# A nanobody against Fas apoptotic inhibitory molecule 1

Target, Fas apoptotic inhibitory molecule 1: MSGDLVGVWEVALSDGVHRIEFEHGTTTGKRVIYIDGKEIVRRDWMFKLVGKETFNVGSVDTKATINIDAVSGFAYKYTLEINGKSLKTYM

Starting nanobody (both chains numbered sequentially): EVQLVESGGGLVQPGGSLRLSCAASGRLSGVNAMGWYRQAPGKGRELVAGIFARSGSTGYADSVKGRFTISRDNAKNTLYLQMNSLRPEDTAVYYCAFDQLLLVGGKYVDEDYWGQGTLVTVSS

The two are predicted to dock like this:
């Protein structure tokens, strides 16, 4: 289990349930997204610590977005949107 | 408010070196990252090098790794980009950028500040 794992969502789509995992490294801006255990995005260094990552999930390429927002100078929150609807899962 | 002033750009032959400087002033608390972007004619702005204020972690675009070095002097609030082994494709306007996290109206807001840019031309 990565020490940078900050988000886990299970999303029911027309082709089944998909597990989305998100890693965020606040000392480097690292962002890693896994879908069903498969790495689909890796950014080892990012200038901005906040922002969005948009990607496709499932057999019909449903659009998903992970939002990264600051809640303090040291803490972040992570939300997942599917087709523009927010899924509020906090770790 | 953060103000950034770049200097050190100019005309240089291929293989040459330049050192860019970025003097920062104003309210600097909450700065998360400092870096250099560049924009060549007809292209988008790309990150060249960055450094995180707290961790000191650096990141470089693949096209400049091993040739460019970002550094800072916190006592002078100055960011540097040492550019060695310059190539014609490095020709661009170089911008200093600071990313700052501010508390505004009870919410944290990410603010980007940019300098005016300094032109680097690499040509025979």
């Amino acid at each position: 289990m990565s020490g940078d794992l900050v988000g886990v969502w299970e999303v029911a789509l027309s082709d089944g349930v998909h597990r989305i995992e998100f890693e965020h490294g606040t000392t480097t801006g690292k962002r890693v997204i896994y879908i069903d255990g498969k790495e689909i995005v890796r950014r080892d260094w990012m200038f901005k610590l906040v922002g969005k990552e948009t990607f496709n999930v499932g057999s019909v390429d449903t659009k998903a977005t992970i939002n990264i927002d600051a809640v303090s100078g040291f803490a972040y929150k992570y939300t997942l949107e599917i087709n523009g609807k927010s899924l509020k899962t906090y770790m | 408010e953060v103000q950034l002033v770049e200097s050190g750009g100019g005309l240089v032959q291929p293989g040459g070196s330049l050192r860019l400087s970025c003097a920062a002033s104003g309210r600097l608390s909450g700065v998360n990252a400092m870096g250099w972007y560049r924009q060549a004619p007809g292209k988008g702005r790309e990150l060249v090098a960055g450094i995180f204020a707290r961790s000191g972690s650096t990141g470089y675009a693949d096209s400049v790794k091993g040739r460019f070095t970002i550094s800072r002097d916190n006592a002078k609030n100055t960011l540097y980009l040492q550019m060695n082994s310059l190539r014609p494709e490095d020709t661009a306007v170089y911008y200093c950028a600071f990313d700052q996290l501010l508390l505004v109206g009870g919410k944290y807001v990410d603010e980007d500040y940019w300098g005016q840019g300094t032109l680097v031309t690499v040509s025979s």

All structures here, and the effect of every substitution, are computed predictions rather than measurements.

## Around the target's Trp45 and Phe47

Q: What happens when the nanobody takes glycine 50 to threonine, alanine 97 to glycine and aspartate 99 to leucine?

A: The variant scores far below the starting design, which remains the incumbent. All three original residues lie against or near the target's Phe47, and Gly50 also grazes target Trp45. The variant has no reliable placement on the target. Crowding around Phe47 is plausible, but no single substitution can be blamed.

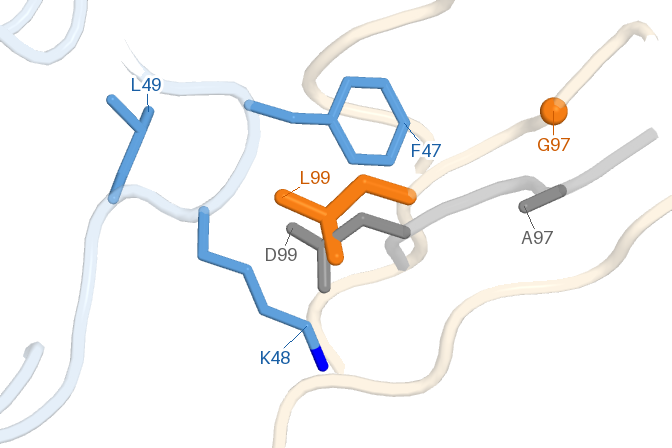
Aspartate 99 to leucine and alanine 97 to glycine near target Phe47, Lys48 and Leu49, with old side chains gray, new ones orange and target residues blue. Each close-up shows one of several predicted models, with close polar atoms joined by dashes; some don't hold up in repeat predictions, and the text doesn't count them.

Q: How do phenylalanine 52 to tyrosine, serine 57 to arginine and glycine 59 to asparagine fare together in CDR2?

A: Computed binding goes down, and the incumbent stays. Tyr52 gains a hydrogen bond to the target's Met46 backbone but gives up Phe52's contact with target Trp45 and Phe47. Arg57 leans on target Thr28 instead of bonding to Trp45, which Asn59 now rests against. Binder Ser55 and Thr58 also lose hydrogen bonds, so the loop's fit appears disturbed.

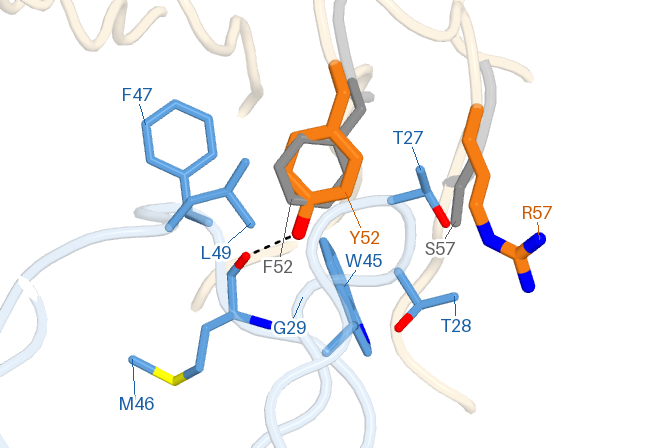
Phenylalanine 52 to tyrosine and serine 57 to arginine beside target Thr27, Thr28, Trp45, Met46 and Phe47.

Q: What does phenylalanine 52 to threonine do alone?

A: It is predicted to be severely damaging and is dropped. The binder's Phe52 nestles among target Thr27, Thr28, Trp45, Phe47 and Leu49, whereas with threonine no dependable complex emerges. A short, polar side chain probably cannot fill this largely hydrophobic site.

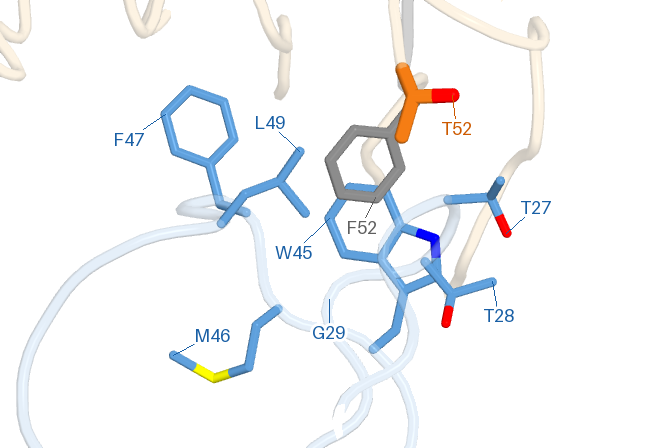
Phenylalanine 52 to threonine among target Thr27, Thr28, Trp45, Phe47 and Leu49.

Q: And serine 57 to glutamine?

A: This variant underperforms badly in silico, leaving the incumbent in place. The binder's Ser57 hydrogen-bonds to target Trp45, while Gln57 lies against target Thr27 instead. Glutamine can form hydrogen bonds too, but seems too long to make this one.

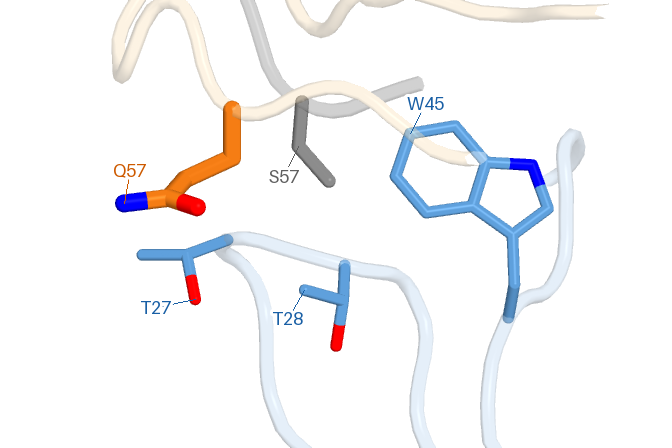
Serine 57 to glutamine near target Thr27, Thr28 and Trp45.

Q: What comes of phenylalanine 52 to leucine and threonine 58 to alanine, with valine 104 to leucine in CDR3?

A: The variant scores above the incumbent and replaces it. Leu52 keeps contact with target Thr28, Trp45 and Phe47, so an aromatic ring appears unnecessary there. Ala58 only brushes Trp45, without the backbone hydrogen bond Thr58 made, and neither residue at binder position 104 steadily touches the target. The contacts do not explain the gain, and the credit belongs to the trio.

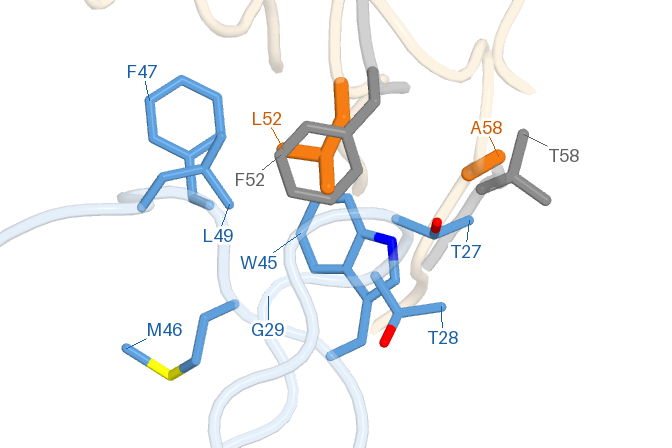
Phenylalanine 52 to leucine and threonine 58 to alanine near target Thr28, Trp45 and Phe47.

## The target's Thr27 loop and Ala70 to Phe74 stretch

Q: How does arginine 54 to lysine in CDR2 compare?

A: It is predicted to be tolerated, scoring about level, and the incumbent keeps Arg54. Arginine rests against the target's Phe74, while lysine hydrogen-bonds to the backbone of target Gly73. Both are long and positively charged, and apparently either contact serves.

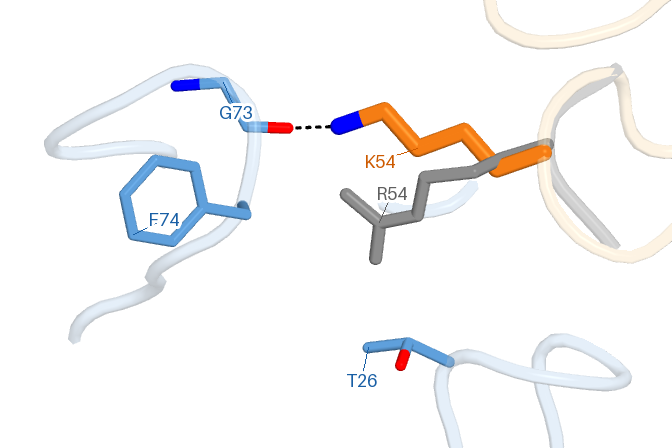
Arginine 54 to lysine near target Thr26, Gly73 and Phe74.

Q: What about arginine 54 to isoleucine, glycine 59 to threonine and tyrosine 108 to leucine?

A: Computed binding falls sharply, and none is kept. In the incumbent, Arg54 meets target Phe74, Gly59 sits close to target Trp45, and Tyr108 of CDR3 covers target Ala70, Val71 and Ser72. The variant cannot be placed with confidence, so the cause is unresolved.

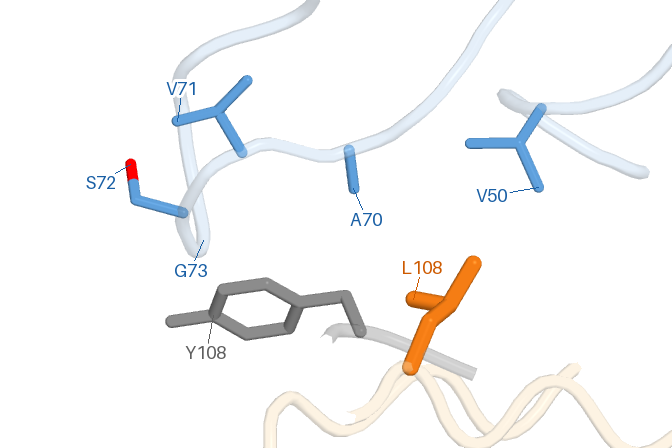
Tyrosine 108 to leucine beside target Ala70, Val71 and Ser72.

Q: What follows from serine 55 to glycine in CDR2?

A: The variant scores far below the incumbent and is discarded. Ser55 touches the target's Thr27 and hydrogen-bonds to its backbone, whereas glycine makes no lasting contact. Binder Ser57 now meets target Thr28, but that seems poor compensation for a lost anchor and a probably floppier loop.

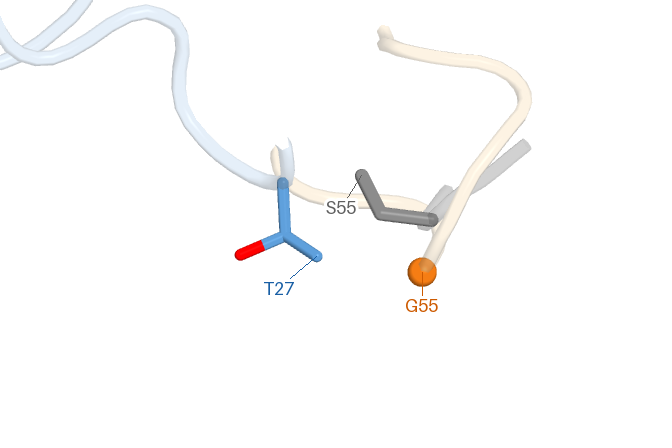
Serine 55 to glycine beside target Thr27.

Q: How does the nanobody do with leucine 52 to methionine, arginine 54 to methionine and tyrosine 108 to valine?

A: It underperforms by a wide margin in silico, so the incumbent stands. Met52 and Val108 reach the same target residues as their predecessors, but Met54 lets go of target Phe74, and binder Leu101 leaves target Ala70. New contacts from binder Asn32 to target Leu49 and from the Ser57 backbone to target Trp45 do not make up the difference. A looser hold around the target's Ala70 and Phe74 may be responsible.

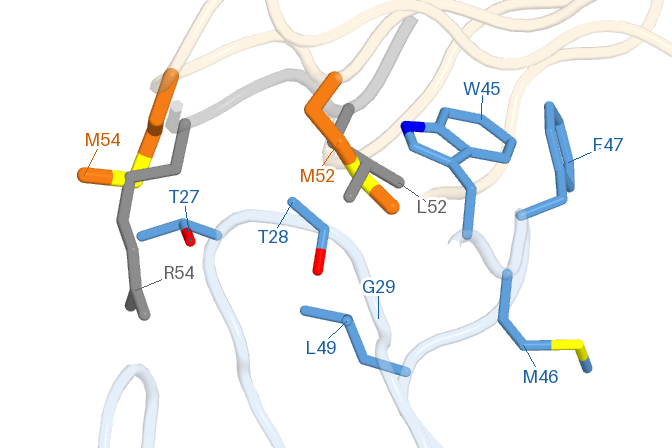
Leucine 52 to methionine and arginine 54 to methionine, with target Thr28, Trp45, Phe47 and Leu49.

Q: What is the effect of serine 57 to phenylalanine?

A: It is predicted to be highly damaging and is not kept. The ring lies against target Thr28 and Trp45 but cannot make serine's hydrogen bond. Binder Leu52 loses Trp45, and binder Asp99 shifts from target Phe47 to Lys48. As with glutamine, a larger side chain seems to cost more than its new contacts return.

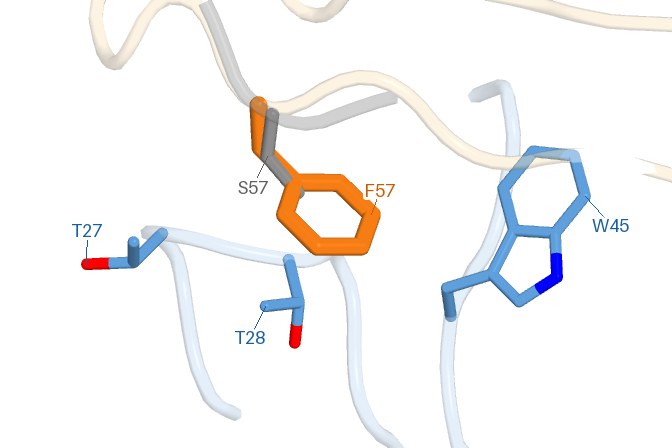
Serine 57 to phenylalanine near target Thr27, Thr28 and Trp45.

Q: Where do arginine 54 to threonine, serine 57 to arginine and tyrosine 108 to tryptophan lead?

A: Computed binding drops steeply, and the incumbent is unchanged. The original residues engage target Phe74, Trp45 and Ala70 to Ser72 respectively, but the variant yields no trustworthy arrangement. Losing Ser57 fits the earlier results, though the other substitutions may contribute.

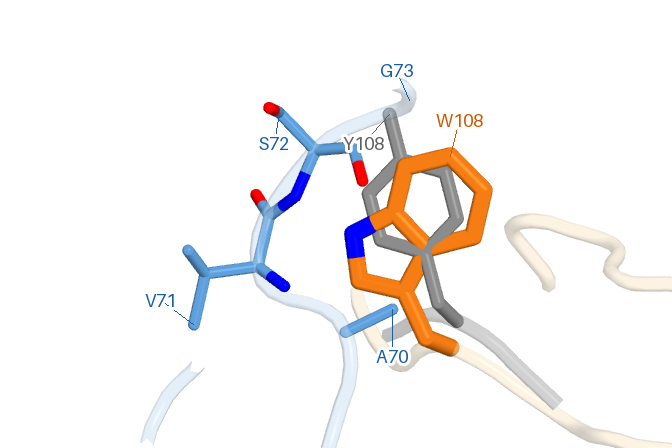
Tyrosine 108 to tryptophan beside target Ala70, Val71, Ser72 and Gly73.

## Along the target's Phe47 to Val50

Q: What does aspartate 112 to valine do in CDR3?

A: Computed binding goes up, and this variant becomes the incumbent. Asp112 forms a salt bridge with the target's Lys48, which valine merely grazes, and binder Asp99 loses its bridge to that lysine too. Lost contacts do not explain a gain. Possibly, with binder Asp110 also paired to Lys48, the area holds more negative charge than it needs.

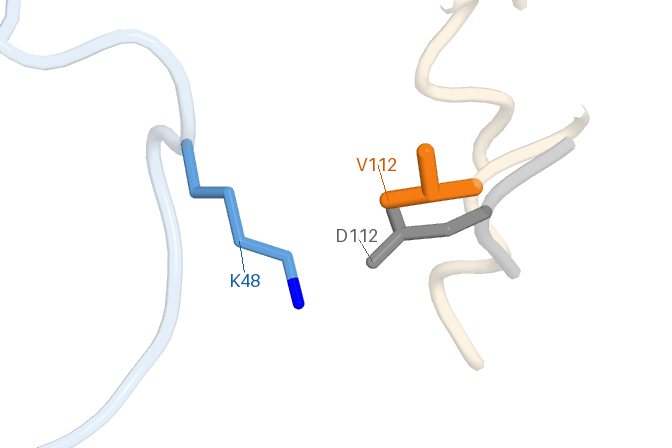
Aspartate 112 to valine beside target Lys48.

Q: How does alanine 33 to serine fare in CDR1?

A: It scores on a par with the incumbent, so Ala33 stays. Serine preserves alanine's contact with the target's Phe47 and adds a hydrogen bond to its backbone. The cost of taking a hydroxyl out of water may cancel that benefit.

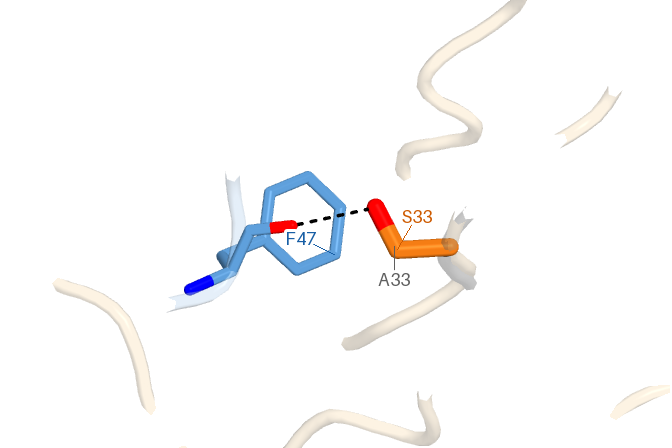
Alanine 33 to serine against target Phe47.

Q: And next door, asparagine 32 to leucine?

A: This substitution is predicted to be advantageous and is carried forward. Asn32 has no persistent partner, while Leu32 lightly touches target Leu49, Val50 and Gly73. Binder Asp99 and Val112 also settle against target Lys48. A nonpolar side chain may suit this hydrophobic edge and help seat CDR3.

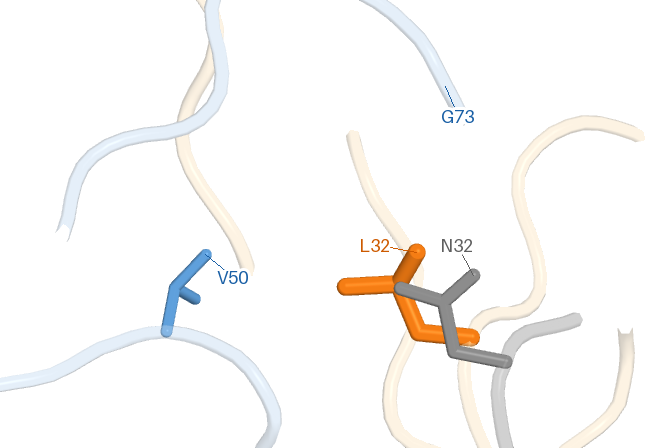
Asparagine 32 to leucine near target Val50 and Gly73.

Q: What happens with alanine 33 to methionine?

A: The variant scores far below the incumbent and is set aside. Ala33 sits directly against the target's Phe47, and with methionine no credible complex is found. Since serine is tolerated, the likely limit is space.

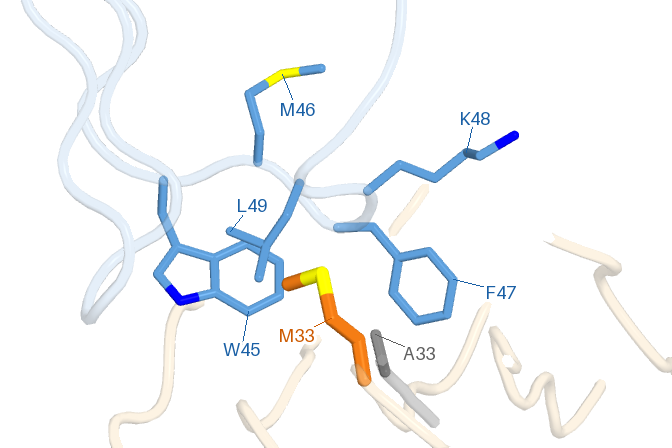
Alanine 33 to methionine near target Trp45, Met46, Phe47, Lys48 and Leu49.

Q: What results from alanine 33 to glutamate, leucine 52 to alanine and serine 55 to alanine?

A: The combination underperforms heavily in silico, and the incumbent holds. The variant has no well-defined position on the target. It brings charge and bulk to where Ala33 meets target Phe47, shrinks the leucine that touches target Thr28, Trp45, Phe47 and Leu49, and removes the hydroxyl beside target Thr27. Any of these could be responsible.

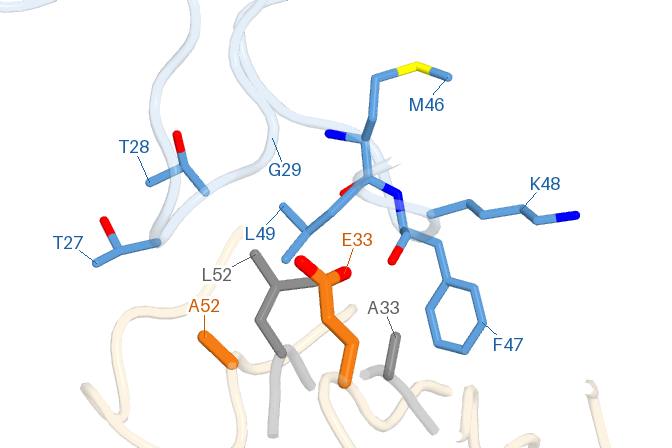
Leucine 52 to alanine and alanine 33 to glutamate near target Thr28, Phe47 and Leu49.

## The whole interface

The best design carries asparagine 32 to leucine, phenylalanine 52 to leucine, threonine 58 to alanine, valine 104 to leucine and aspartate 112 to valine. It scores far above the starting nanobody, with a confidently predicted interface.

Final sequence: EVQLVESGGGLVQPGGSLRLSCAASGRLSGVLAMGWYRQAPGKGRELVAGILARSGSAGYADSVKGRFTISRDNAKNTLYLQMNSLRPEDTAVYYCAFDQLLLLGGKYVDEVYWGQGTLVTVSS

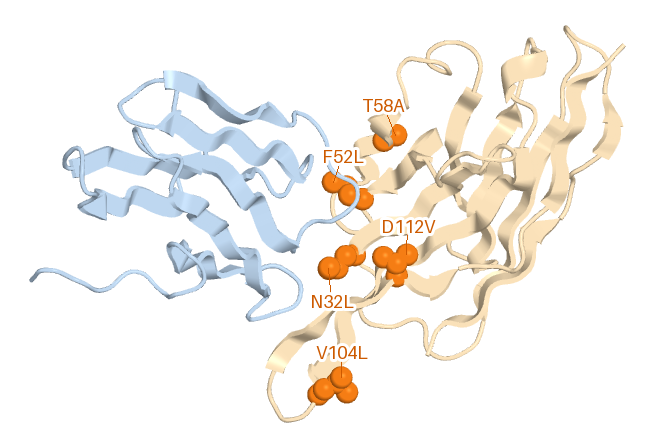
The final complex, with the target pale blue, the binder pale orange and side chains that differ from the start as orange spheres.

The predictions favor a close fit around the target's Phe47, supplied by binder Ala33, Tyr37, Leu47, Leu52 and Asp99. Binder position 33 should stay small, and position 52 suits a sizeable hydrophobic residue such as leucine. Serines are favored at binder positions 55 and 57, bonding to the target's Thr27 backbone and Trp45. Arginine or lysine serves at binder position 54, near target Gly73 and Phe74.

In CDR3, Leu101 and Tyr108 cover the target's Ala70 region, although neither is tested alone. Binder Asp110 keeps a salt bridge with target Lys48, while valine is preferred over aspartate at position 112, as is leucine over asparagine at CDR1 position 32. The predictions argue against bulk at binder positions 33 and 57, a small polar residue at 52, and glycine at 55.